# Interface mutations in a minibinder against a Moritella acetyltransferase

The target is an acetyltransferase from an unclassified Moritella.

Target sequence: MSSLNIRVLNKEDWAIYKELRLLSLQDSPDSFGSSYEHEVLFANEEWVSRLDPDNRAKYARPLIAELNGVAIGLAWGMLHSPCDKTAHLYQMWVSSRVRGQGVGRLLLNKIIEWAKNCGLDYIYLAVTTTNMAAVHLYKTIGFEPCGSSERLREISVLSVQPMRLKLCANVASQTL

Starting minibinder: FTPRAEREAKERMKELKEEIKELSSDEEELEKLFKKLRKKAIDEIDYFYALLDLYDILEKLKKEKEKQ

This is the structural model for those sequences.
């Protein structure tokens, strides 16, 4: 029996998060501004601090997807300030072994649910323009381009496209 | 980060640090805090966690100033 579970990461999950994050940077280096070479050097306390629960639940929603207990995907929703009305999607990744099975959509739907429950107005992301599967997923969900494409890094030929999804206020949506 | 997004985040951080310095009476403690936050900011998540911590500090300092 296949068992897909999406859950919130906490600080006790730092080791599995580290493993999966480093794998994502190796598997899809062009999807992220950070790199495996930088993050592999982190001490364990740095991995724990990304998942520290102090102020995190107010401002961040780190999710892991597990298939039969094996970590296979990440997504991270985050505010940039306490009064932000936009959630920013980071570290979105799904293992190549399970791509095309809707895991990315499920992770994103959980972030959307969280953002609506917080009363936010938008979700924002930046997607590498050559990542056709991700671009297709985001468009299908309802994300639209919001601004000009930019270079991924100072010396990269790759571009990222900012995209935004407008949300309905969750308080009002309960009657819809 | 794109290069533009990184510049904007860094400028926001600098502005926030300056505002905190204007309200704080303990410069030595502030400098230790700022160094710790800067050393840890490699990824967007790390930068914005540091920024959010500074917002909390600023809010606390503003409330203390209002009581005076």
């Amino acid at each position: 029996m296949s068992s897909l579970n999406i859950r919130v990461l906490n600080k006790e999950d730092w080791a599995i998060y580290k493993e999966l994050r480093l794998l994502s940077l190796q598997d899809s280096p062009d999807s992220f501004g950070s790199s495996y070479e930088h993050e592999v050097l982190f001490a364990n306390e740095e991995w724990v601090s990304r998942l520290d629960p102090d102020n995190r639940a107010k401002y961040a929603r780190p999710l892991i997807a597990e298939l039969n207990g094996v970590a296979i995907g990440l997504a991270w929703g985050m505010l940039h300030s306490p009064c932000d009305k936009t959630a920013h999607l980071y570290q979105m990744w799904v293992s190549s072994r399970v791509r095309g099975q809707g895991v990315g959509r499920l992770l994103l739907n959980k972030i959307i649910e969280w953002a609506k429950n917080c009363g936010l107005d938008y979700i924002y992301l930046a997607v590498t323009t050559t990542n056709m599967a991700a671009v297709h997923l985001y468009k299908t969900i309802g994300f639209e381009p919001c601004g000009s494409s930019e270079r991924l890094r100072e010396i990269s030929v790759l571009s990222v496209q900012p995209m935004r999804l407008k949300l309905c206020a969750n308080v009002a949506s309960q009657t819809l | 980060f794109t290069p533009r997004a990184e510049r904007e985040a860094k400028e926001r951080m600098k502005e926030l640090k300056e505002e905190i310095k204007e309200l704080s009476s303990d410069e030595e403690e502030l400098e230790k805090l700022f160094k710790k936050l800067r050393k840890k900011a490699i990824d967007e998540i790390d930068y914005f966690y540091a920024l959010l911590d500074l917002y909390d500090i600023l809010e606390k300092l503003k409330k203390e100033k209002e009581k005076q």

All structures are computer models, and all binding effects are predicted from their interfaces rather than measured.

## The third helix and its flanking contacts

K40H/E44F/F48T/L52Q is predicted to bind far more loosely than the parent sequence, meaning the best design so far. In the parent's third helix, E44 lies against target Y90, F48 against target M78 and H80, and L52 against target Y59 and H80 to P82. The mutant has no reliable placement, so lost hydrophobic packing is only one possible cause.

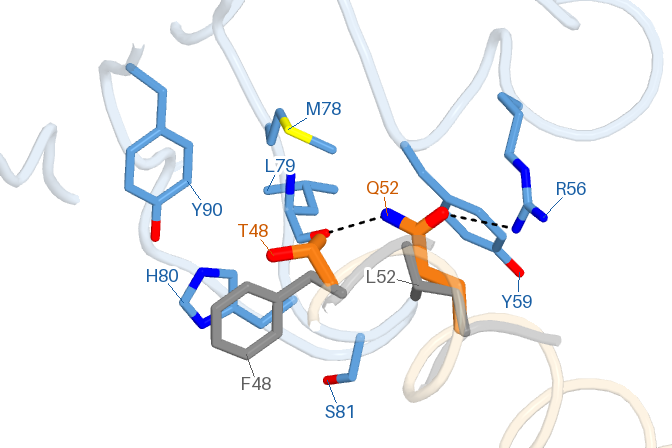
Binder mutations L52Q and F48T, with old side chains in gray, new ones in orange and target residues, including Y59, M78 and H80, in blue. Here and below, any dashes link polar atoms that lie close in one sampled model; only those that persist from model to model count as bonds in the text.

Incorporating R4K/D46L is expected to reduce affinity. Binder R4 and D46 form salt bridges with target E150 and R50, respectively. The lysine retains only a backbone hydrogen bond, and the leucine merely rests against the arginine. Binder D43 switches from target R21 to R50, apparently without making up the difference.

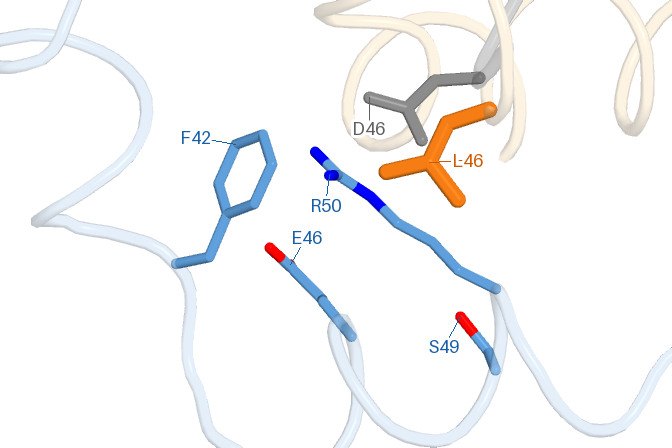
Binder mutation D46L beside target E46 and R50.

For T2Y/I42H/D43Q/E44K, the predicted outcome is a large loss of affinity. The parent's T2 hydrogen-bonds to target E150, its I42 lies against target H38 and F42, and its D43 pairs with target R21. The mutant cannot be docked with confidence. Removing two acids and adding a lysine may suit the nearby target arginines poorly.

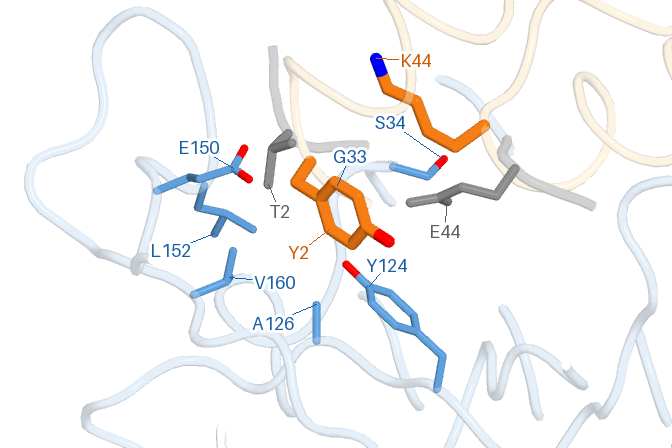
Binder mutations T2Y and E44K, overlaid on the parent's pose, with target Y124, E150 and L152.

R4K/E44R/D46N/Y49I shows a steep decline from the parent sequence in computed affinity. It alters two salt-bridging residues and replaces binder Y49, which spreads across target R50, R56, A60, W76 and M78. No dependable pose emerges to separate these effects.

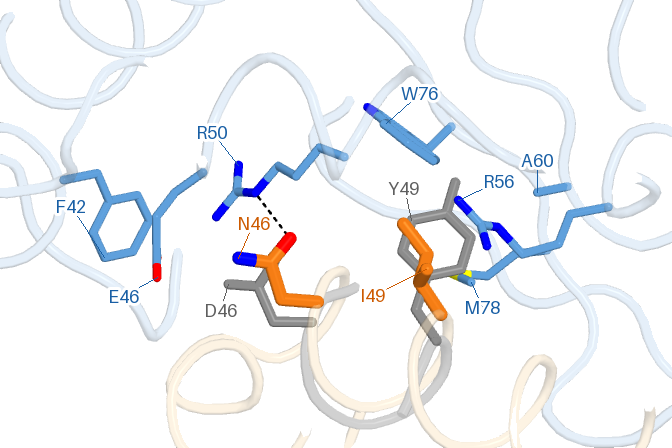
Binder mutations Y49I and D46N with target R50, R56 and W76.

A5E/F48Y/Y49H/D53T produces tighter predicted binding and becomes the parent sequence. Binder Y48 keeps the phenylalanine's contacts with target M78 and H80 and also reaches Y90. Binder H49 covers less surface than the tyrosine but hydrogen-bonds to target R56. In the binder, E5 now grazes target Y124, while T53 gives up the aspartate's faint contacts. Wider aromatic packing may help, although no mutation is isolated.

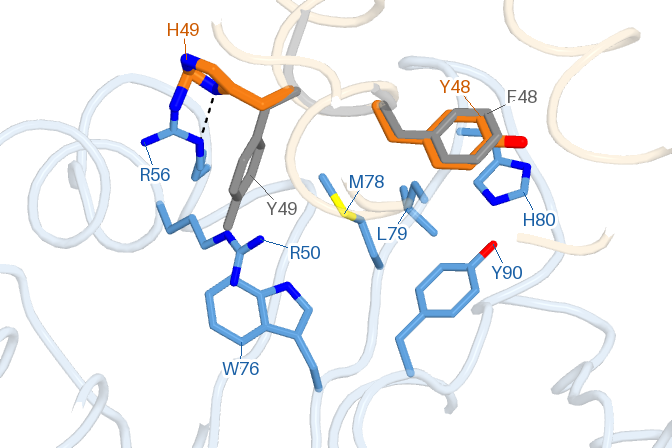
Binder mutations Y49H and F48Y with target R56, M78, H80 and Y90.

Incorporating I45K/D46A/L51H/L52A is expected to reduce affinity sharply. Binder I45 sits among target R50, W76, M78 and Y90, a largely hydrophobic site where a lysine charge would probably be costly. The mutant also removes the acid that pairs with target R50 and shortens binder L52, and its position on the target is uncertain.

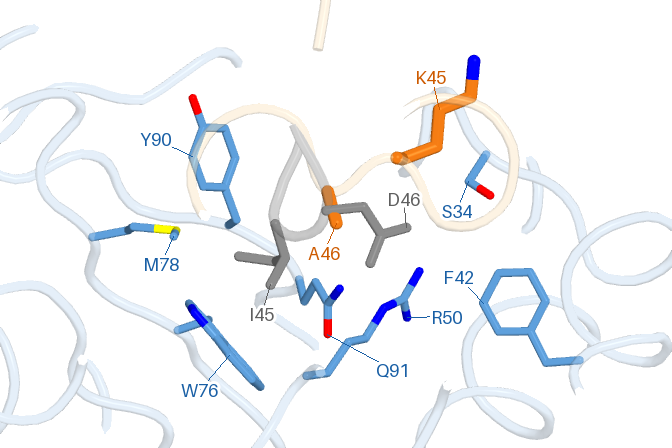
Binder mutations I45K and D46A, overlaid on the parent's pose, with target R50, W76 and M78.

## The N-terminus and the connecting loop

For P3F/D43E, the predicted outcome is a loss of affinity. Binder P3 touches target R153 and E154, whereas the phenylalanine touches only E154. Binder E43 loses the aspartate's bonds to target R21 and Q91, resting instead on target S34 and remaining near the like charge of target E39. Preserving charge may be insufficient when side-chain length changes.

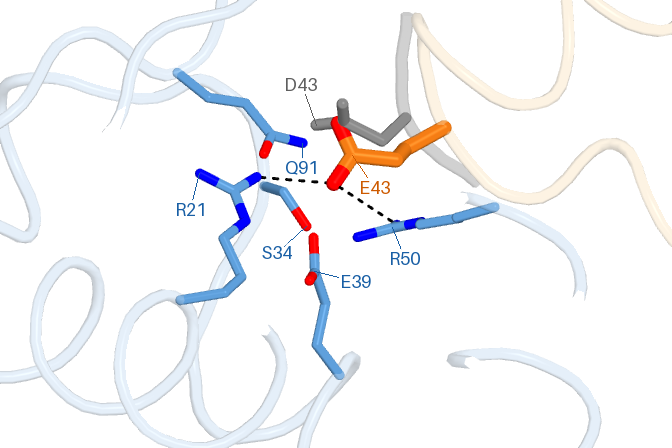
Binder mutation D43E with target R21, S34, E39 and Q91.

T2H/I42F/Y48M/H49D falls far below the parent sequence in computed affinity. Binder H2 trades the threonine's hydrogen bond to target E150 for one to the target S148 backbone, binder P3 leaves target R153 and E154, and binder M48 misses target Y90. These losses seem to outweigh a new salt bridge from binder D49 to target R56 and added contact between binder F42 and target H38.

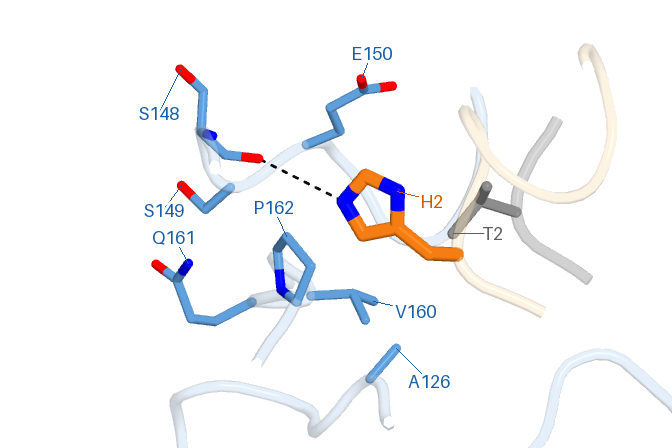
Binder mutation T2H with target S148, E150 and P162.

P3K/R4V/K40N/D43N produces much looser predicted binding than the parent sequence. Neither valine nor asparagine can sustain the salt bridges from binder R4 to target E150 and from binder D43 to target R21. That is a plausible cost, but the model finds no convincing pose in which to check it.

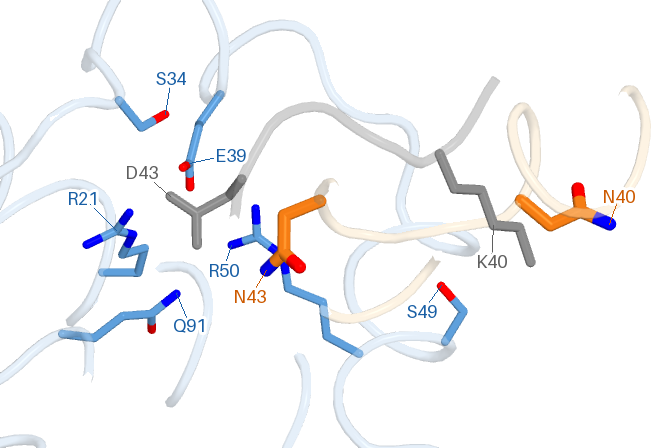
Binder mutations D43N and K40N, overlaid on the parent's pose, with target R21, E39 and S49.

## The hydrophobic center and the N-terminal contacts

Incorporating F1V/I45F/H49D/L51R is expected to reduce affinity greatly. Binder F1 and L51 make only glancing contacts, whereas I45 is central and H49 hydrogen-bonds to target R56. The latter two are therefore the likelier causes, though the mutant's placement is unreliable.

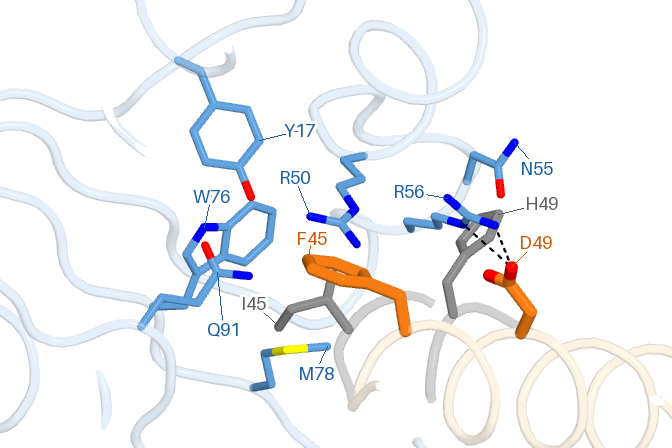
Binder mutations I45F and H49D with target R56, W76 and M78.

For F1L/T2A/R4Q/I45F, the predicted outcome is a large loss of affinity. Binder F45 keeps the isoleucine's partners and adds target Q91, but the pose moves. The three mutated N-terminal residues make no stable contact, and binder P3 also lets go. Release of the target loop around E150 may matter as much as the bulkier ring.

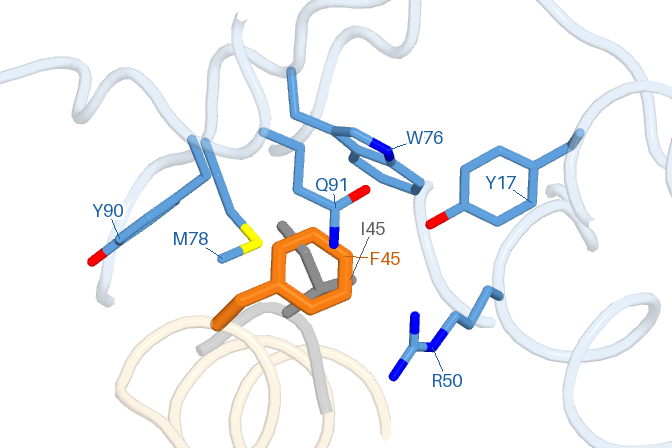
Binder mutation I45F with target W76, M78, Y90 and Q91.

P3H/R4M/Y48N/L51T marks a large decline from the parent sequence in modelled affinity. Binder H3 preserves the proline's contacts and gains a backbone hydrogen bond to target L152, while binder T51 remains peripheral. However, binder M4 cannot form a salt bridge with target E150, and binder N48 exchanges packing against target H80 and Y90 for a hydrogen bond to the L79 backbone. The new bonds appear to be inadequate compensation.

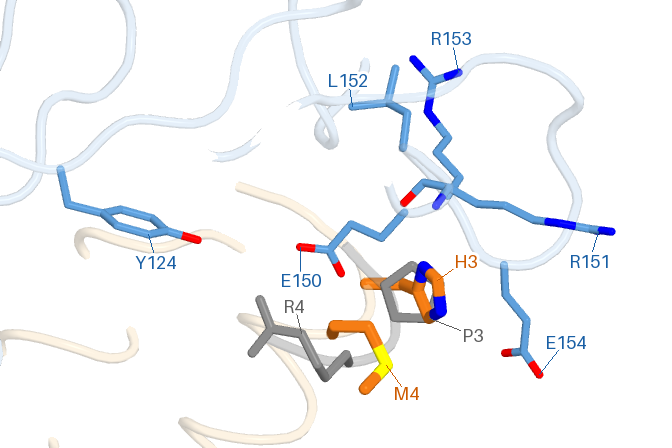
Binder mutations P3H and R4M with target E150, L152, R153 and E154.

T2D/I45A/D46T/Y48R produces far looser predicted binding, with a displaced pose. Binder A45 only brushes target Q91, probably leaving the hydrophobic site underfilled, and binder T46 loses the salt bridge to target R50. Binder D2 moves from target E150 to Y124, consistent with repulsion between acids. Binder R48 retains the tyrosine's partners and hydrogen-bonds to target H80.

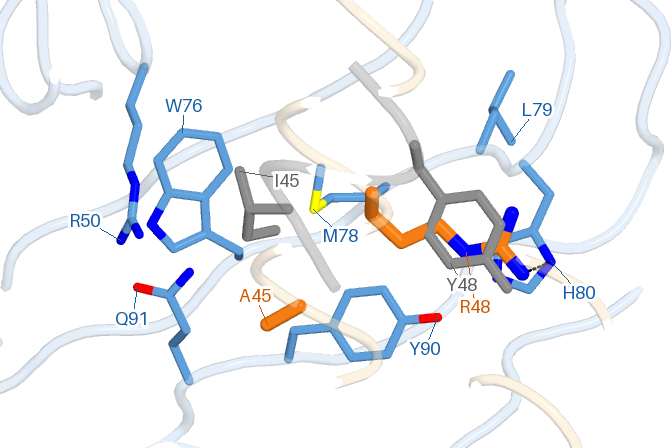
Binder mutations Y48R and I45A with target W76, M78, H80 and Y90.

## The polar margins of the interface

Incorporating F1M/I42K is expected to boost affinity, and this mutant becomes the parent sequence. Binder M1 grazes target G33 and L152, as the phenylalanine does. Binder K42 keeps the isoleucine's contact with target F42 and adds a salt bridge to target E46, while binder R7 pairs with target E154. The new charge pairs offer a reasonable explanation, despite lost hydrogen bonds to target Q91 and R56.

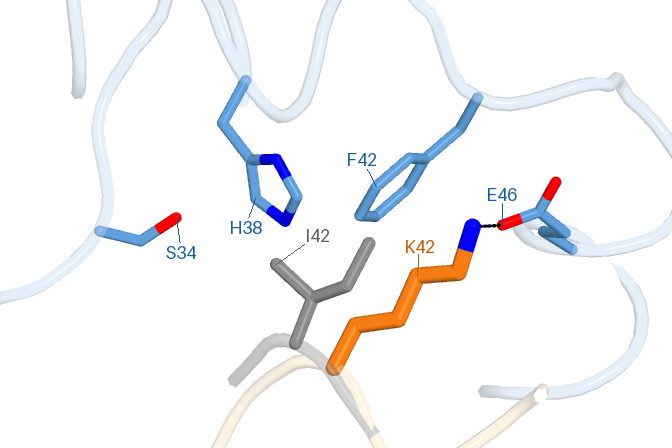
Binder mutation I42K with target H38, F42 and E46.

For E44Q/L51V, the predicted outcome is essentially no change in affinity, so the parent sequence is retained. Binder Q44 still lies against target Y90, and its lost hydrogen bond to target Q91 is replaced by one from binder D43. Binder V51, like the leucine, scarcely reaches target H80. Neither the charge at 44 nor the larger side chain at 51 seems essential.

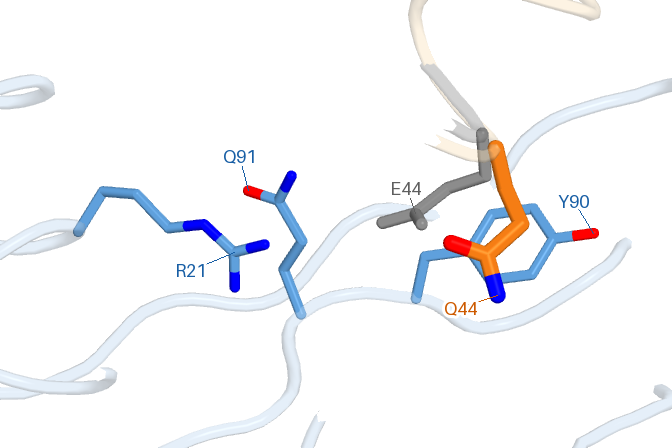
Binder mutation E44Q with target R21, Y90 and Q91.

M1Q/D46Y shows a steep decline from the parent sequence in computed affinity. Binder Q1 remains marginal, and binder Y46 replaces the salt bridge to target R50 with a slight touch. Binder D43 turns from target R21 to R50, and binder K42 loses target F42 and E46, suggesting that the loop's charge pairs depend on one another.

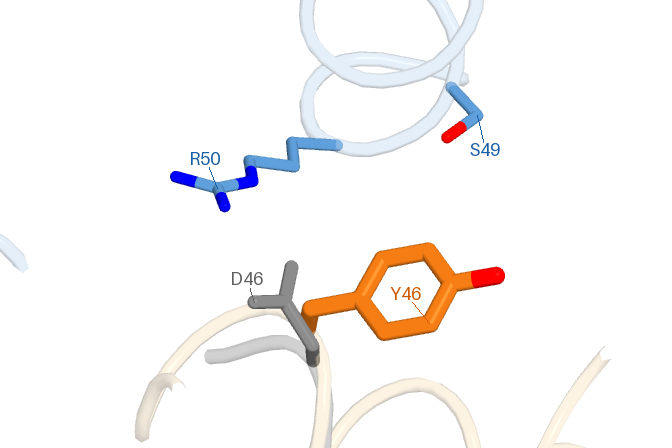
Binder mutation D46Y beside target S49 and R50.

D46Y/L52N produces tighter predicted binding than the parent sequence and is carried forward. Binder Y46 again only grazes target R50, and binder K42 again loses its salt bridge, but binder K39 now pairs with target E46. Binder N52 keeps the leucine's contacts with target Y59 and S81, gives up P82, and hydrogen-bonds to the target L79 backbone. Binder E5 also bonds to target Y90. Since both mutants carry D46Y, their difference lies with L52N, the retention of M1, or both.

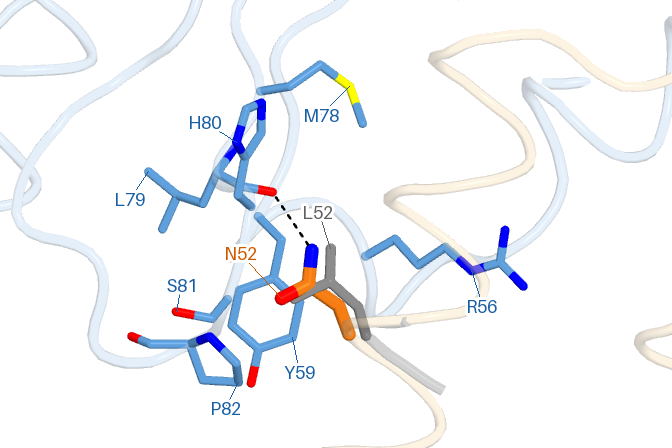
Binder mutation L52N with target Y59, L79, S81 and P82.

## The interface as a whole

The best design carries F1M/A5E/I42K/D46Y/F48Y/Y49H/L52N/D53T. It has a confidently modelled interface and is predicted to bind far more tightly than the starting minibinder.

Final sequence: MTPREEREAKERMKELKEEIKELSSDEEELEKLFKKLRKKAKDEIYYYHALNTLYDILEKLKKEKEKQ

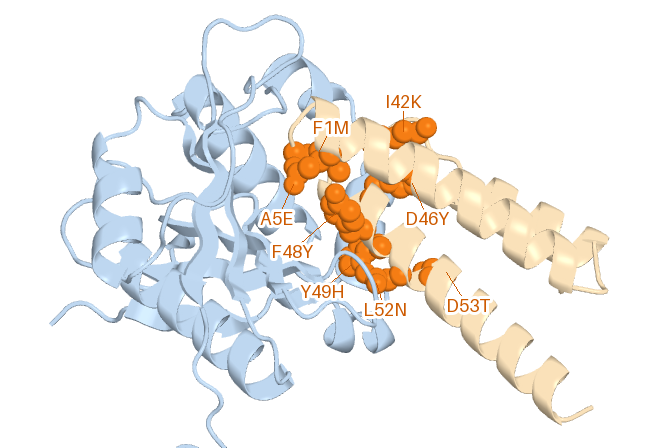
The final complex, with the target in pale blue, the binder in pale orange and side chains that differ from the start as orange spheres.

The predictions favor a medium-sized hydrophobic residue, isoleucine, at binder position 45 against target W76 and M78. Along the same helix, they favor tyrosine at 48 against target H80 and Y90, histidine at 49 beside target R50, and asparagine at 52, where it can reach the target L79 backbone. At the binder's N-terminus, T2, P3, R4 and R7 hold the target loop from E150 to E154. The binder's connecting loop is best served by an aspartate at 43 for target R21 or R50 and a lysine, at 39 or 42, for target E46.

Binder positions 44 and 51 tolerate conservative changes, and the acid at 46 is dispensable only in some contexts. The predictions argue against replacing binder T2, P3, R4 or D43, against a tiny, charged or aromatic residue at 45, and against losing the ring at 48. Because these preferences all come from combined mutations, they are firmer for groups of contacts than for any single side chain.